# Point mutations in a minibinder against acyl carrier protein

Target, acyl carrier protein from Buchnera aphidicola subsp. Baizongia pistaciae: MQNIEKKIKKIIAQQLGLIEQKITNESLLVEDLNADSLDIVELIMAFEEEFNIEITDEEAENLTSVQSIFDIIKKYVF

Starting binder, 81 residues: MSISFRDGLAIQLSTRDAIRIIRRAARRGESSSIIDRAFRRTARYLRRLARKYRRNRRVRRFLRKLMSMLERAYRAARRAQ

The two are predicted to dock like this:
Amino acid sequence: MQNIEKKIKKIIAQQLGLIEQKITNESLLVEDLNADSLDIVELIMAFEEEFNIEITDEEAENLTSVQSIFDIIKKYVF
Amino acid sequence: MSISFRDGLAIQLSTRDAIRIIRRAARRGESSSIIDRAFRRTARYLRRLARKYRRNRRVRRFLRKLMSMLERAYRAARRAQ
């Protein structure tokens, strides 16, 4: 649980060029973290590779916050 | 020319679907022509998009990343044949 959350924040920080410690579960990808459209697609690809999952179109369209990423990945881990 | 989230996602998903076809065909010992056709169709698609977005460095980098993923899957599948 804690390990997965840390991995998610690390990937976001790496992809967006951010400080990991400033990312919270409540952070909004576009509004707070300044992700653009390709940033989000590339984040999805990074999460699929790291967690060996396939995120659906519907799930991808609902990625708005760090918490939403965590909720999606939890579905596949359990 | 910029690219929308929906168009970027569609391109990524099409590439992922091709990789899935290539990997499944290799696992099932299917004809290499199935693997070759899936690769060629998707590579042609990505090359056409690279021409469309040729003035957009972000999109070109994104497409090169997808092409690389496709090529790795293809080479691995052909080695297994």
């Amino acid at each position: 649980m804690q390990n997965i959350e840390k991995k998610i924040k690390k990937i976001i920080a790496q992809q967006l060029g951010l400080i990991e410690q400033k990312i919270t579960n409540e952070s909004l990808l576009v509004e707070d973290l300044n992700a653009d459209s390709l940033d989000i697609v590339e984040l999805i690809m990074a999460f699929e590779e790291e967690f060996n999952i396939e995120i659906t179109d519907e799930e991808a369209e609902n990625l708005t916050s760090v918490q939403s990423i965590f909720d999606i990945i939890k579905k596949y881990v359990f | 020319m910029s690219i929308s989230f929906r168009d970027g996602l569609a391109i990524q998903l099409s590439t992922r679907d091709a990789i899935r076809i290539i990997r499944r065909a290799a696992r099932r010992g299917e004809s290499s022509s199935i693997i070759d056709r899936a690769f060629r169709r998707t590579a042609r698609y990505l090359r056409r998009l690279a021409r469309k977005y040729r003035r957009n460095r972000r999109v070109r980098r994104f497409l090169r990343k997808l092409m690389s993923m496709l090529e790795r899957a293809y080479r691995a599948a052909r080695r297994a044949q």

The site covered a largely helical stretch of the target from D36 to E61, where the nonpolar L38, I40, V41, I44, M45 and A60 lay among acidic residues. The binder met it with helices 1 and 3 and its N-terminal loop. All structures and binding outcomes here were computed, and none was measured. Each variant was compared with the working design, initially the starting binder.

## L66->N

L66, in binder helix 3, rested against target M45. Taken alone, the L66->N variant was predicted to bind far less tightly than the working design. It could not be placed reliably on the target. A polar amide was probably a poor substitute for leucine beside methionine.

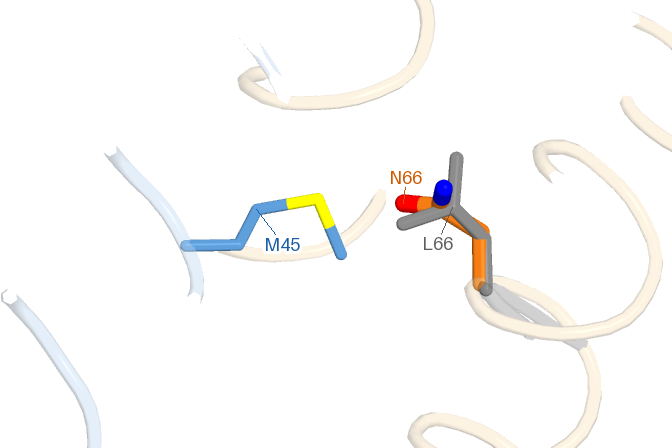
L66->N near target M45, laid onto the earlier pose, with the old side chain gray, the new one orange and target residues blue. Dashes in these pictures mark polar contacts in a single prediction; the text counts only contacts that most of the models share.

## I19->V

I19, in binder helix 1, made no consistent contact with the target. Following I19->V, predicted binding was severely impaired, and the binding mode was uncertain. Interface contacts did not explain this, although the lost methylene may have mattered to the binder's own fold.

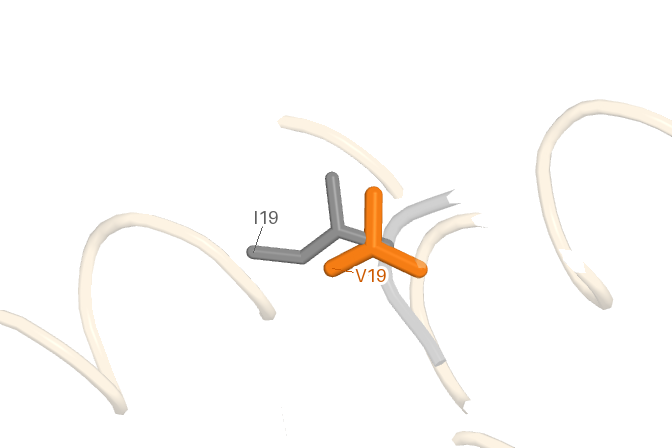
I19->V, with no target residue near enough to be drawn.

## L13->E

Binder L13, in helix 1, lay against target D57. With L13->E, the binder was expected to bind much less avidly. No dependable complex emerged, plausibly because the new carboxylate would be repelled by D57.

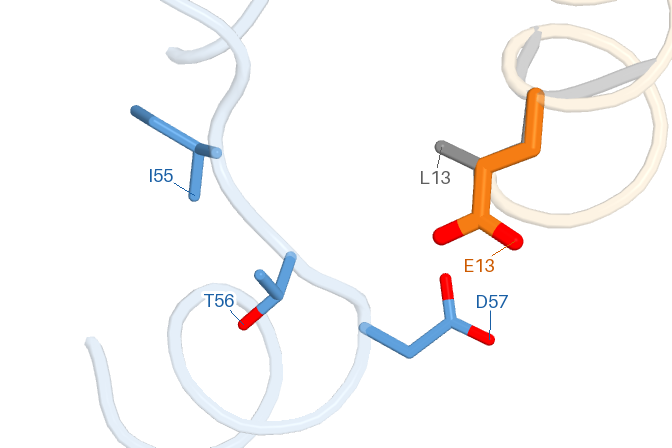
L13->E, laid onto the earlier pose, with target I55, T56 and D57.

## R6->Y

R6, in binder helix 1, only grazed target E61. Under R6->Y, computed affinity fell sharply, and the binder's position was unresolved. So slight a contact explained little, but the positive charge may have helped attract this acidic target from a distance.

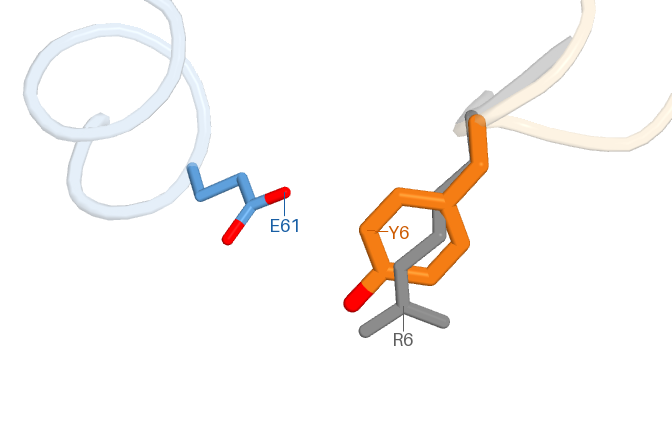
R6->Y, laid onto the earlier pose, with target E61.

## F5->M

The ring of binder F5, in helix 1, nestled against target I40, V41, I44, A60 and E61. When F5->M was introduced, predicted binding weakened. The modelled complex was unreliable. Methionine is also nonpolar, but its flexible chain probably filled this patch less well than a broad, rigid ring.

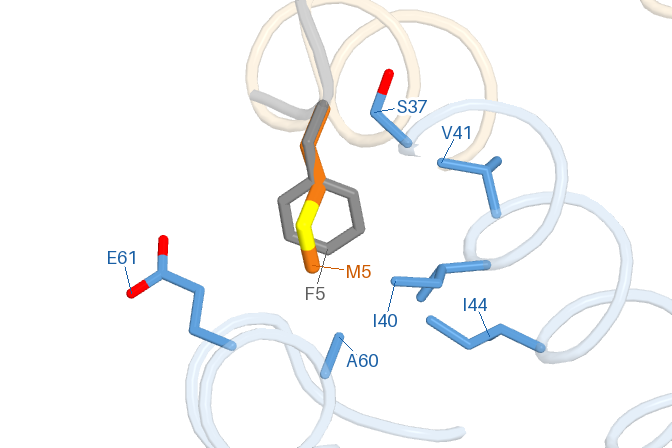
F5->M with target S37, I40, V41, I44, A60 and E61.

## R58->F

Binder R58, in helix 3, formed salt bridges with target D36, D39 and E42 and leaned on L38. On its own, the R58->F variant was expected to bind far less tightly than the working design. Its placement was uncertain. Phenylalanine might suit L38, but it offered no charge to the acidic cluster, the likely cause of the loss.

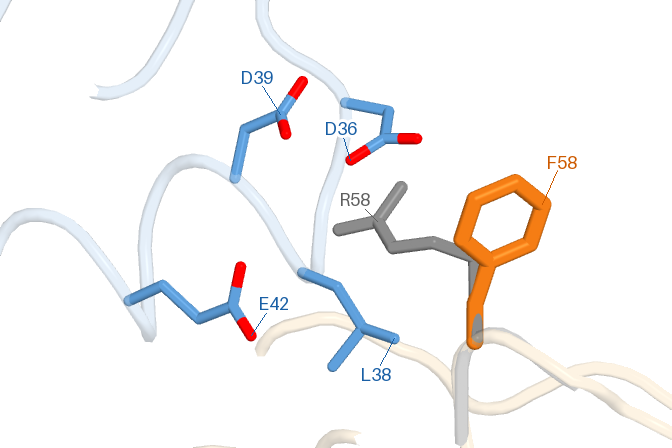
R58->F, laid onto the earlier pose, with target D36, L38, D39 and E42.

## R16->Q

R16, in binder helix 1, formed a salt bridge with target E48, lay along E54 and hydrogen-bonded to the I55 backbone. Following R16->Q, the complex showed greatly impaired binding in the prediction. No clear arrangement was found. Shorter and neutral, glutamine presumably could not replace arginine between these acidic residues.

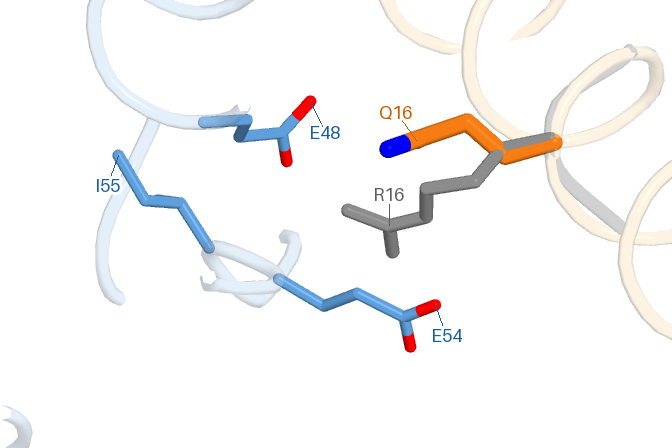
R16->Q, laid onto the earlier pose, with target E48, E54 and I55.

## S4->Q

S4, in the binder's N-terminal loop, brushed target S37. With S4->Q, the binder was predicted to bind much less avidly, and it lacked a well-defined position. The marginal contact did not account for this, though a longer side chain may have disturbed the loop leading into F5.

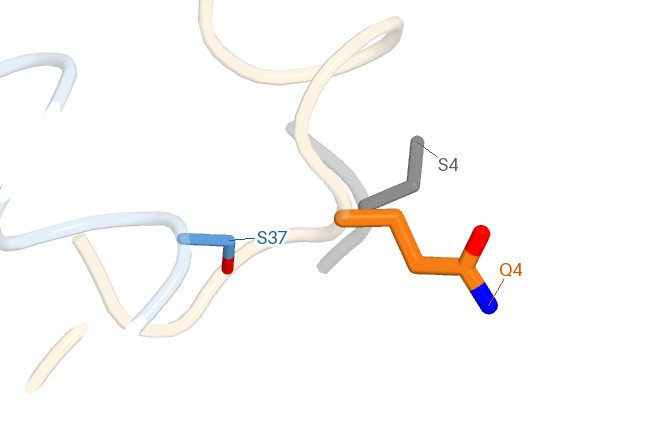
S4->Q, laid onto the earlier pose, with target S37.

## K65->R

Binder K65, in helix 3, formed a salt bridge with target E42 and lay across M45. Under K65->R, predicted affinity went down. The new contacts could not be assigned with confidence. Since the charge was preserved, the bulkier guanidinium group may have fitted less well beside M45.

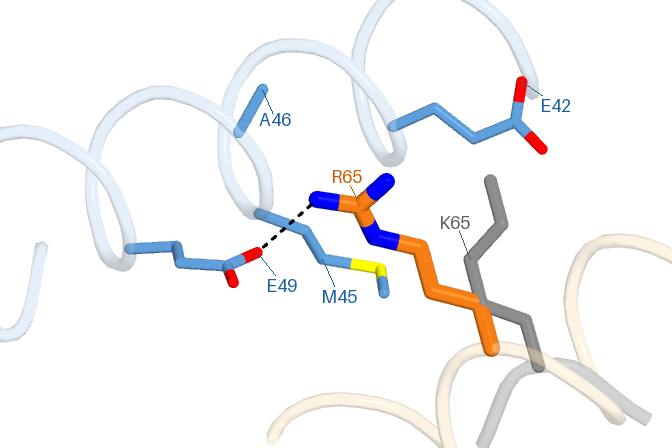
K65->R with target E42, M45, A46 and E49.

## I3->V

I3, in the binder's N-terminal loop, made nonpolar contact with target L38. When I3->V was introduced, computed binding weakened greatly. The model gave no trustworthy complex. The shorter valine may have covered L38 less fully, although the loss was large for so small a change.

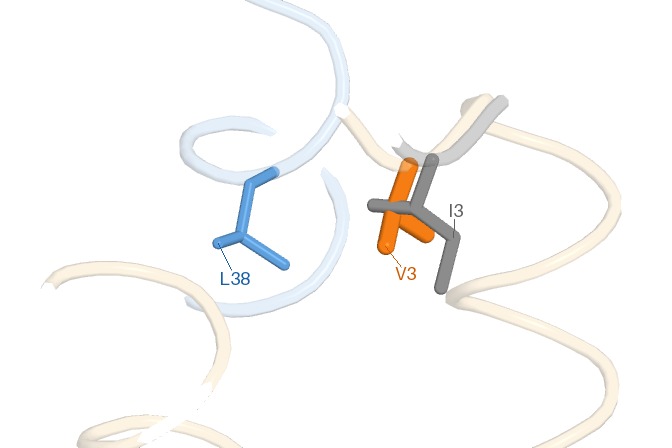
I3->V with target L38.

## K65->Q

This mutation put a neutral amide in place of the binder lysine that contacted target E42 and M45. By itself, the K65->Q variant was predicted to bind far less tightly than the working design. Its binding mode was unclear. Losing the charge near E42 may explain why it fared worse than arginine had.

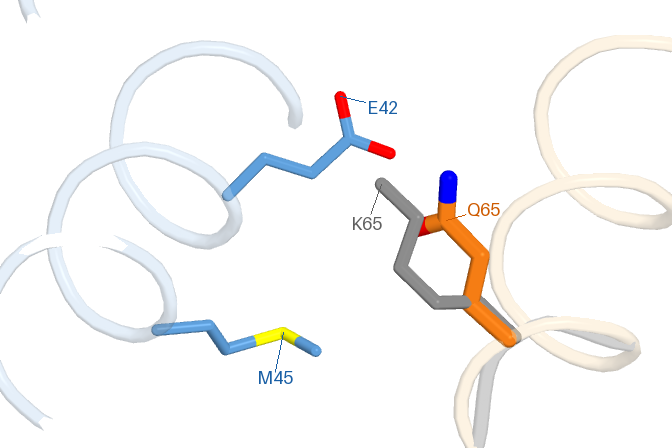
K65->Q, laid onto the earlier pose, with target E42 and M45.

## G8->A

G8, in binder helix 1, made only glancing contact with target V41. Following G8->A, the complex showed greatly improved predicted binding, and this variant became the working design. The new methyl group sat against V41. It probably filled a small gap, and alanine's greater helix propensity may also have steadied the helix carrying F5.

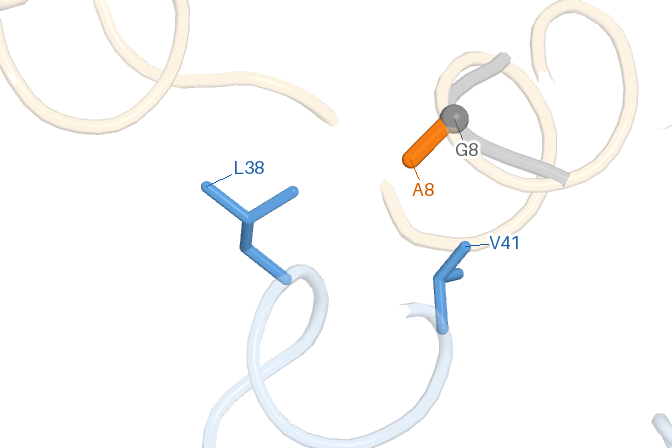
G8->A with target L38 and V41.

## R16->A

In the working design, now carrying A8, binder R16 formed salt bridges with target E48 and E54 and hydrogen-bonded to the I55 backbone. With R16->A, the binder was expected to bind much less avidly. It could not be positioned with any certainty, presumably because a methyl group supplied none of these polar interactions.

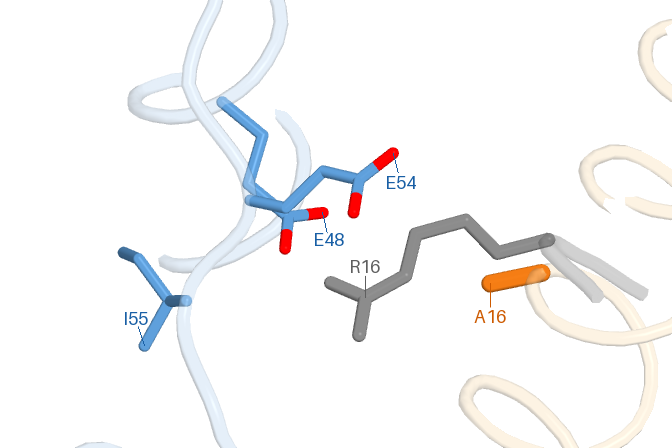
R16->A with target E48, E54 and I55.

## F5->Y

Binder F5 now contacted target S37, I40, V41, A60 and E61, and its backbone hydrogen-bonded to S37. Under F5->Y, computed affinity went down. Tyrosine retained the interactions with S37, I40 and V41 and gained a hydrogen bond to the A60 backbone, while binder K65 regained a salt bridge with target E42. However, the ring no longer fitted closely against A60 and E61. As with methionine, the result suggested that phenylalanine's shape suited this patch, and the new polar contacts apparently did not compensate.

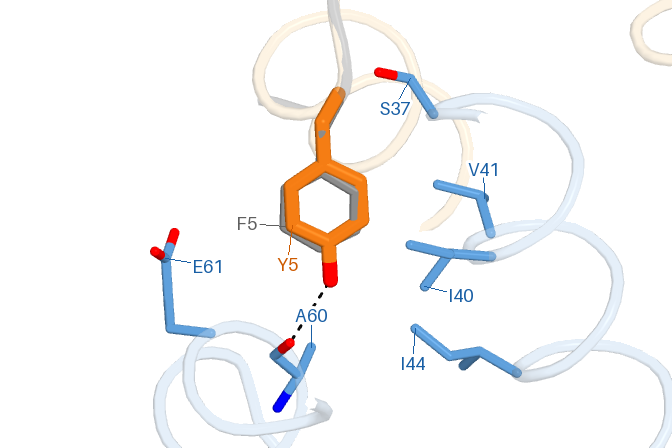
F5->Y with target S37, I40, V41, I44, A60 and E61.

## R16->K

This mutation kept a positive charge where binder R16 engaged target E48, E54 and the I55 backbone. When R16->K was introduced, predicted binding weakened greatly. Lysine preserved the E48 salt bridge and the I55 hydrogen bond but lost contact with E54. Charge alone thus seemed insufficient, and arginine's longer reach and branched tip were probably needed to span both glutamates.

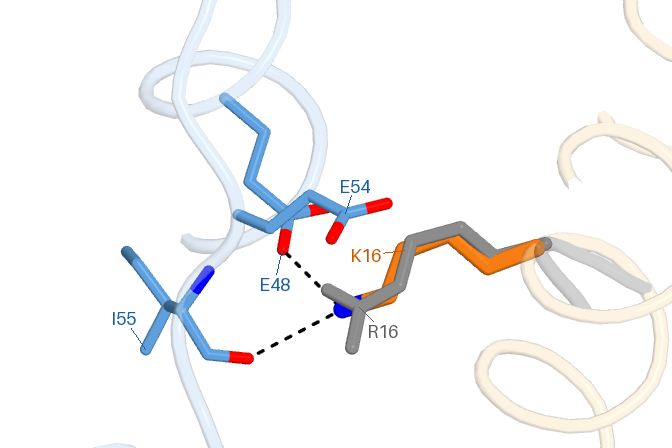
R16->K with target E48, E54 and I55.

## R16->M

Here a long, nonpolar side chain replaced the binder arginine that bridged target E48 and E54. Taken alone, the R16->M variant was expected to bind far less tightly than the working design. No reliable complex was obtained. Methionine could neither pair with the glutamates nor donate a hydrogen bond to I55, consistent with a need for the guanidinium group.

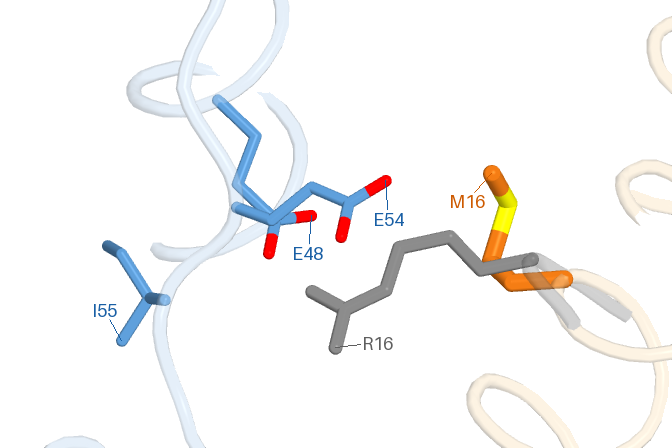
R16->M with target E48, E54 and I55.

## K65->Q in the A8 background

In the working design, binder K65 lay against target M45 without a salt bridge to E42. Following K65->Q, predicted binding was severely impaired, and the placement was again uncertain. That salt bridge was therefore unlikely to be the whole explanation at this position. Lysine's aliphatic chain against M45 and its longer-range attraction to the acidic surface may both have mattered.

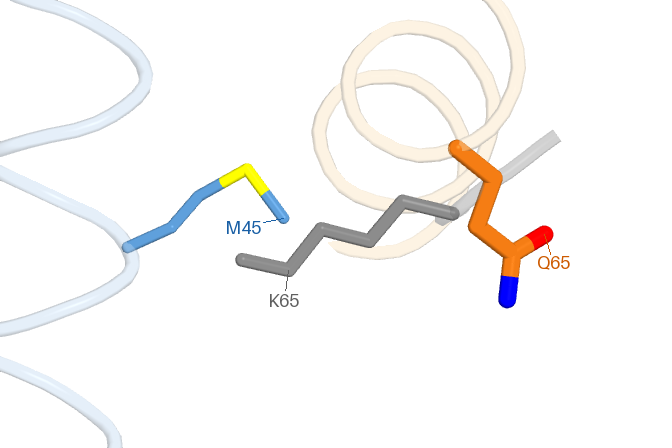
K65->Q with target M45.

## Q12->H

Q12, in binder helix 1, contacted target V41 and M45 and hydrogen-bonded to E48. With Q12->H, the binder was predicted to bind much more avidly, and this variant became the working design. Histidine kept the same partners, while binder R16 additionally settled against target E48. The contacts changed too little to explain the gain fully. A flat, less flexible ring may have fitted V41 and M45 better while still supplying the hydrogen bond.

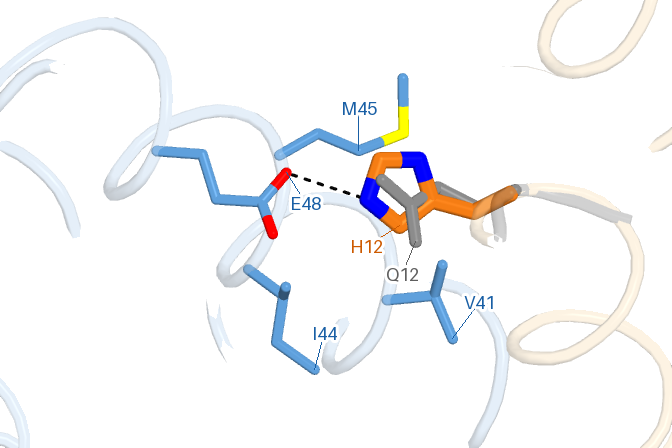
Q12->H with target V41, I44, M45 and E48.

## The resulting design

The best design carried G8->A/Q12->H. It was predicted to bind far better than the starting binder, and its interface was modelled with confidence.

Final sequence: MSISFRDALAIHLSTRDAIRIIRRAARRGESSSIIDRAFRRTARYLRRLARKYRRNRRVRRFLRKLMSMLERAYRAARRAQ

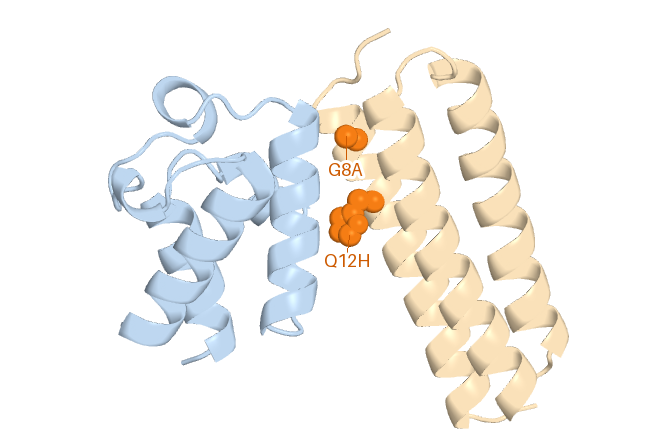
The whole final complex, with the target pale blue, the binder pale orange and the side chains that differ from the start shown as orange spheres.

## What the predictions favor at this site

The predictions favored close nonpolar cover of the target's helical surface. Binder F5 suited the patch around target I40, V41 and A60 better than methionine or tyrosine. Alanine was preferred to glycine at binder position 8, against target V41, and histidine to glutamine at position 12, where it met V41, M45 and E48. Binder I3 covered target L38, and L66 covered M45. Binder F62 touched both of these and V41, but was not varied.

Around this patch, the predictions favored particular basic side chains. Binder R16, spanning target E48 and E54 and reaching the I55 backbone, tolerated none of the replacements tried, even lysine. Binder R58 complemented target D36 and D39, and lysine was preferred to arginine or glutamine at position 65. Binder R20 also paired with target E54, though its contribution was untested.

The models argued against neutralizing R6, R16, R58 or K65, placing an acid at binder position 13 beside target D57, or putting a polar amide at position 66. Conservative or peripheral changes were not necessarily safe either, since I3->V, S4->Q and I19->V each caused a large predicted loss.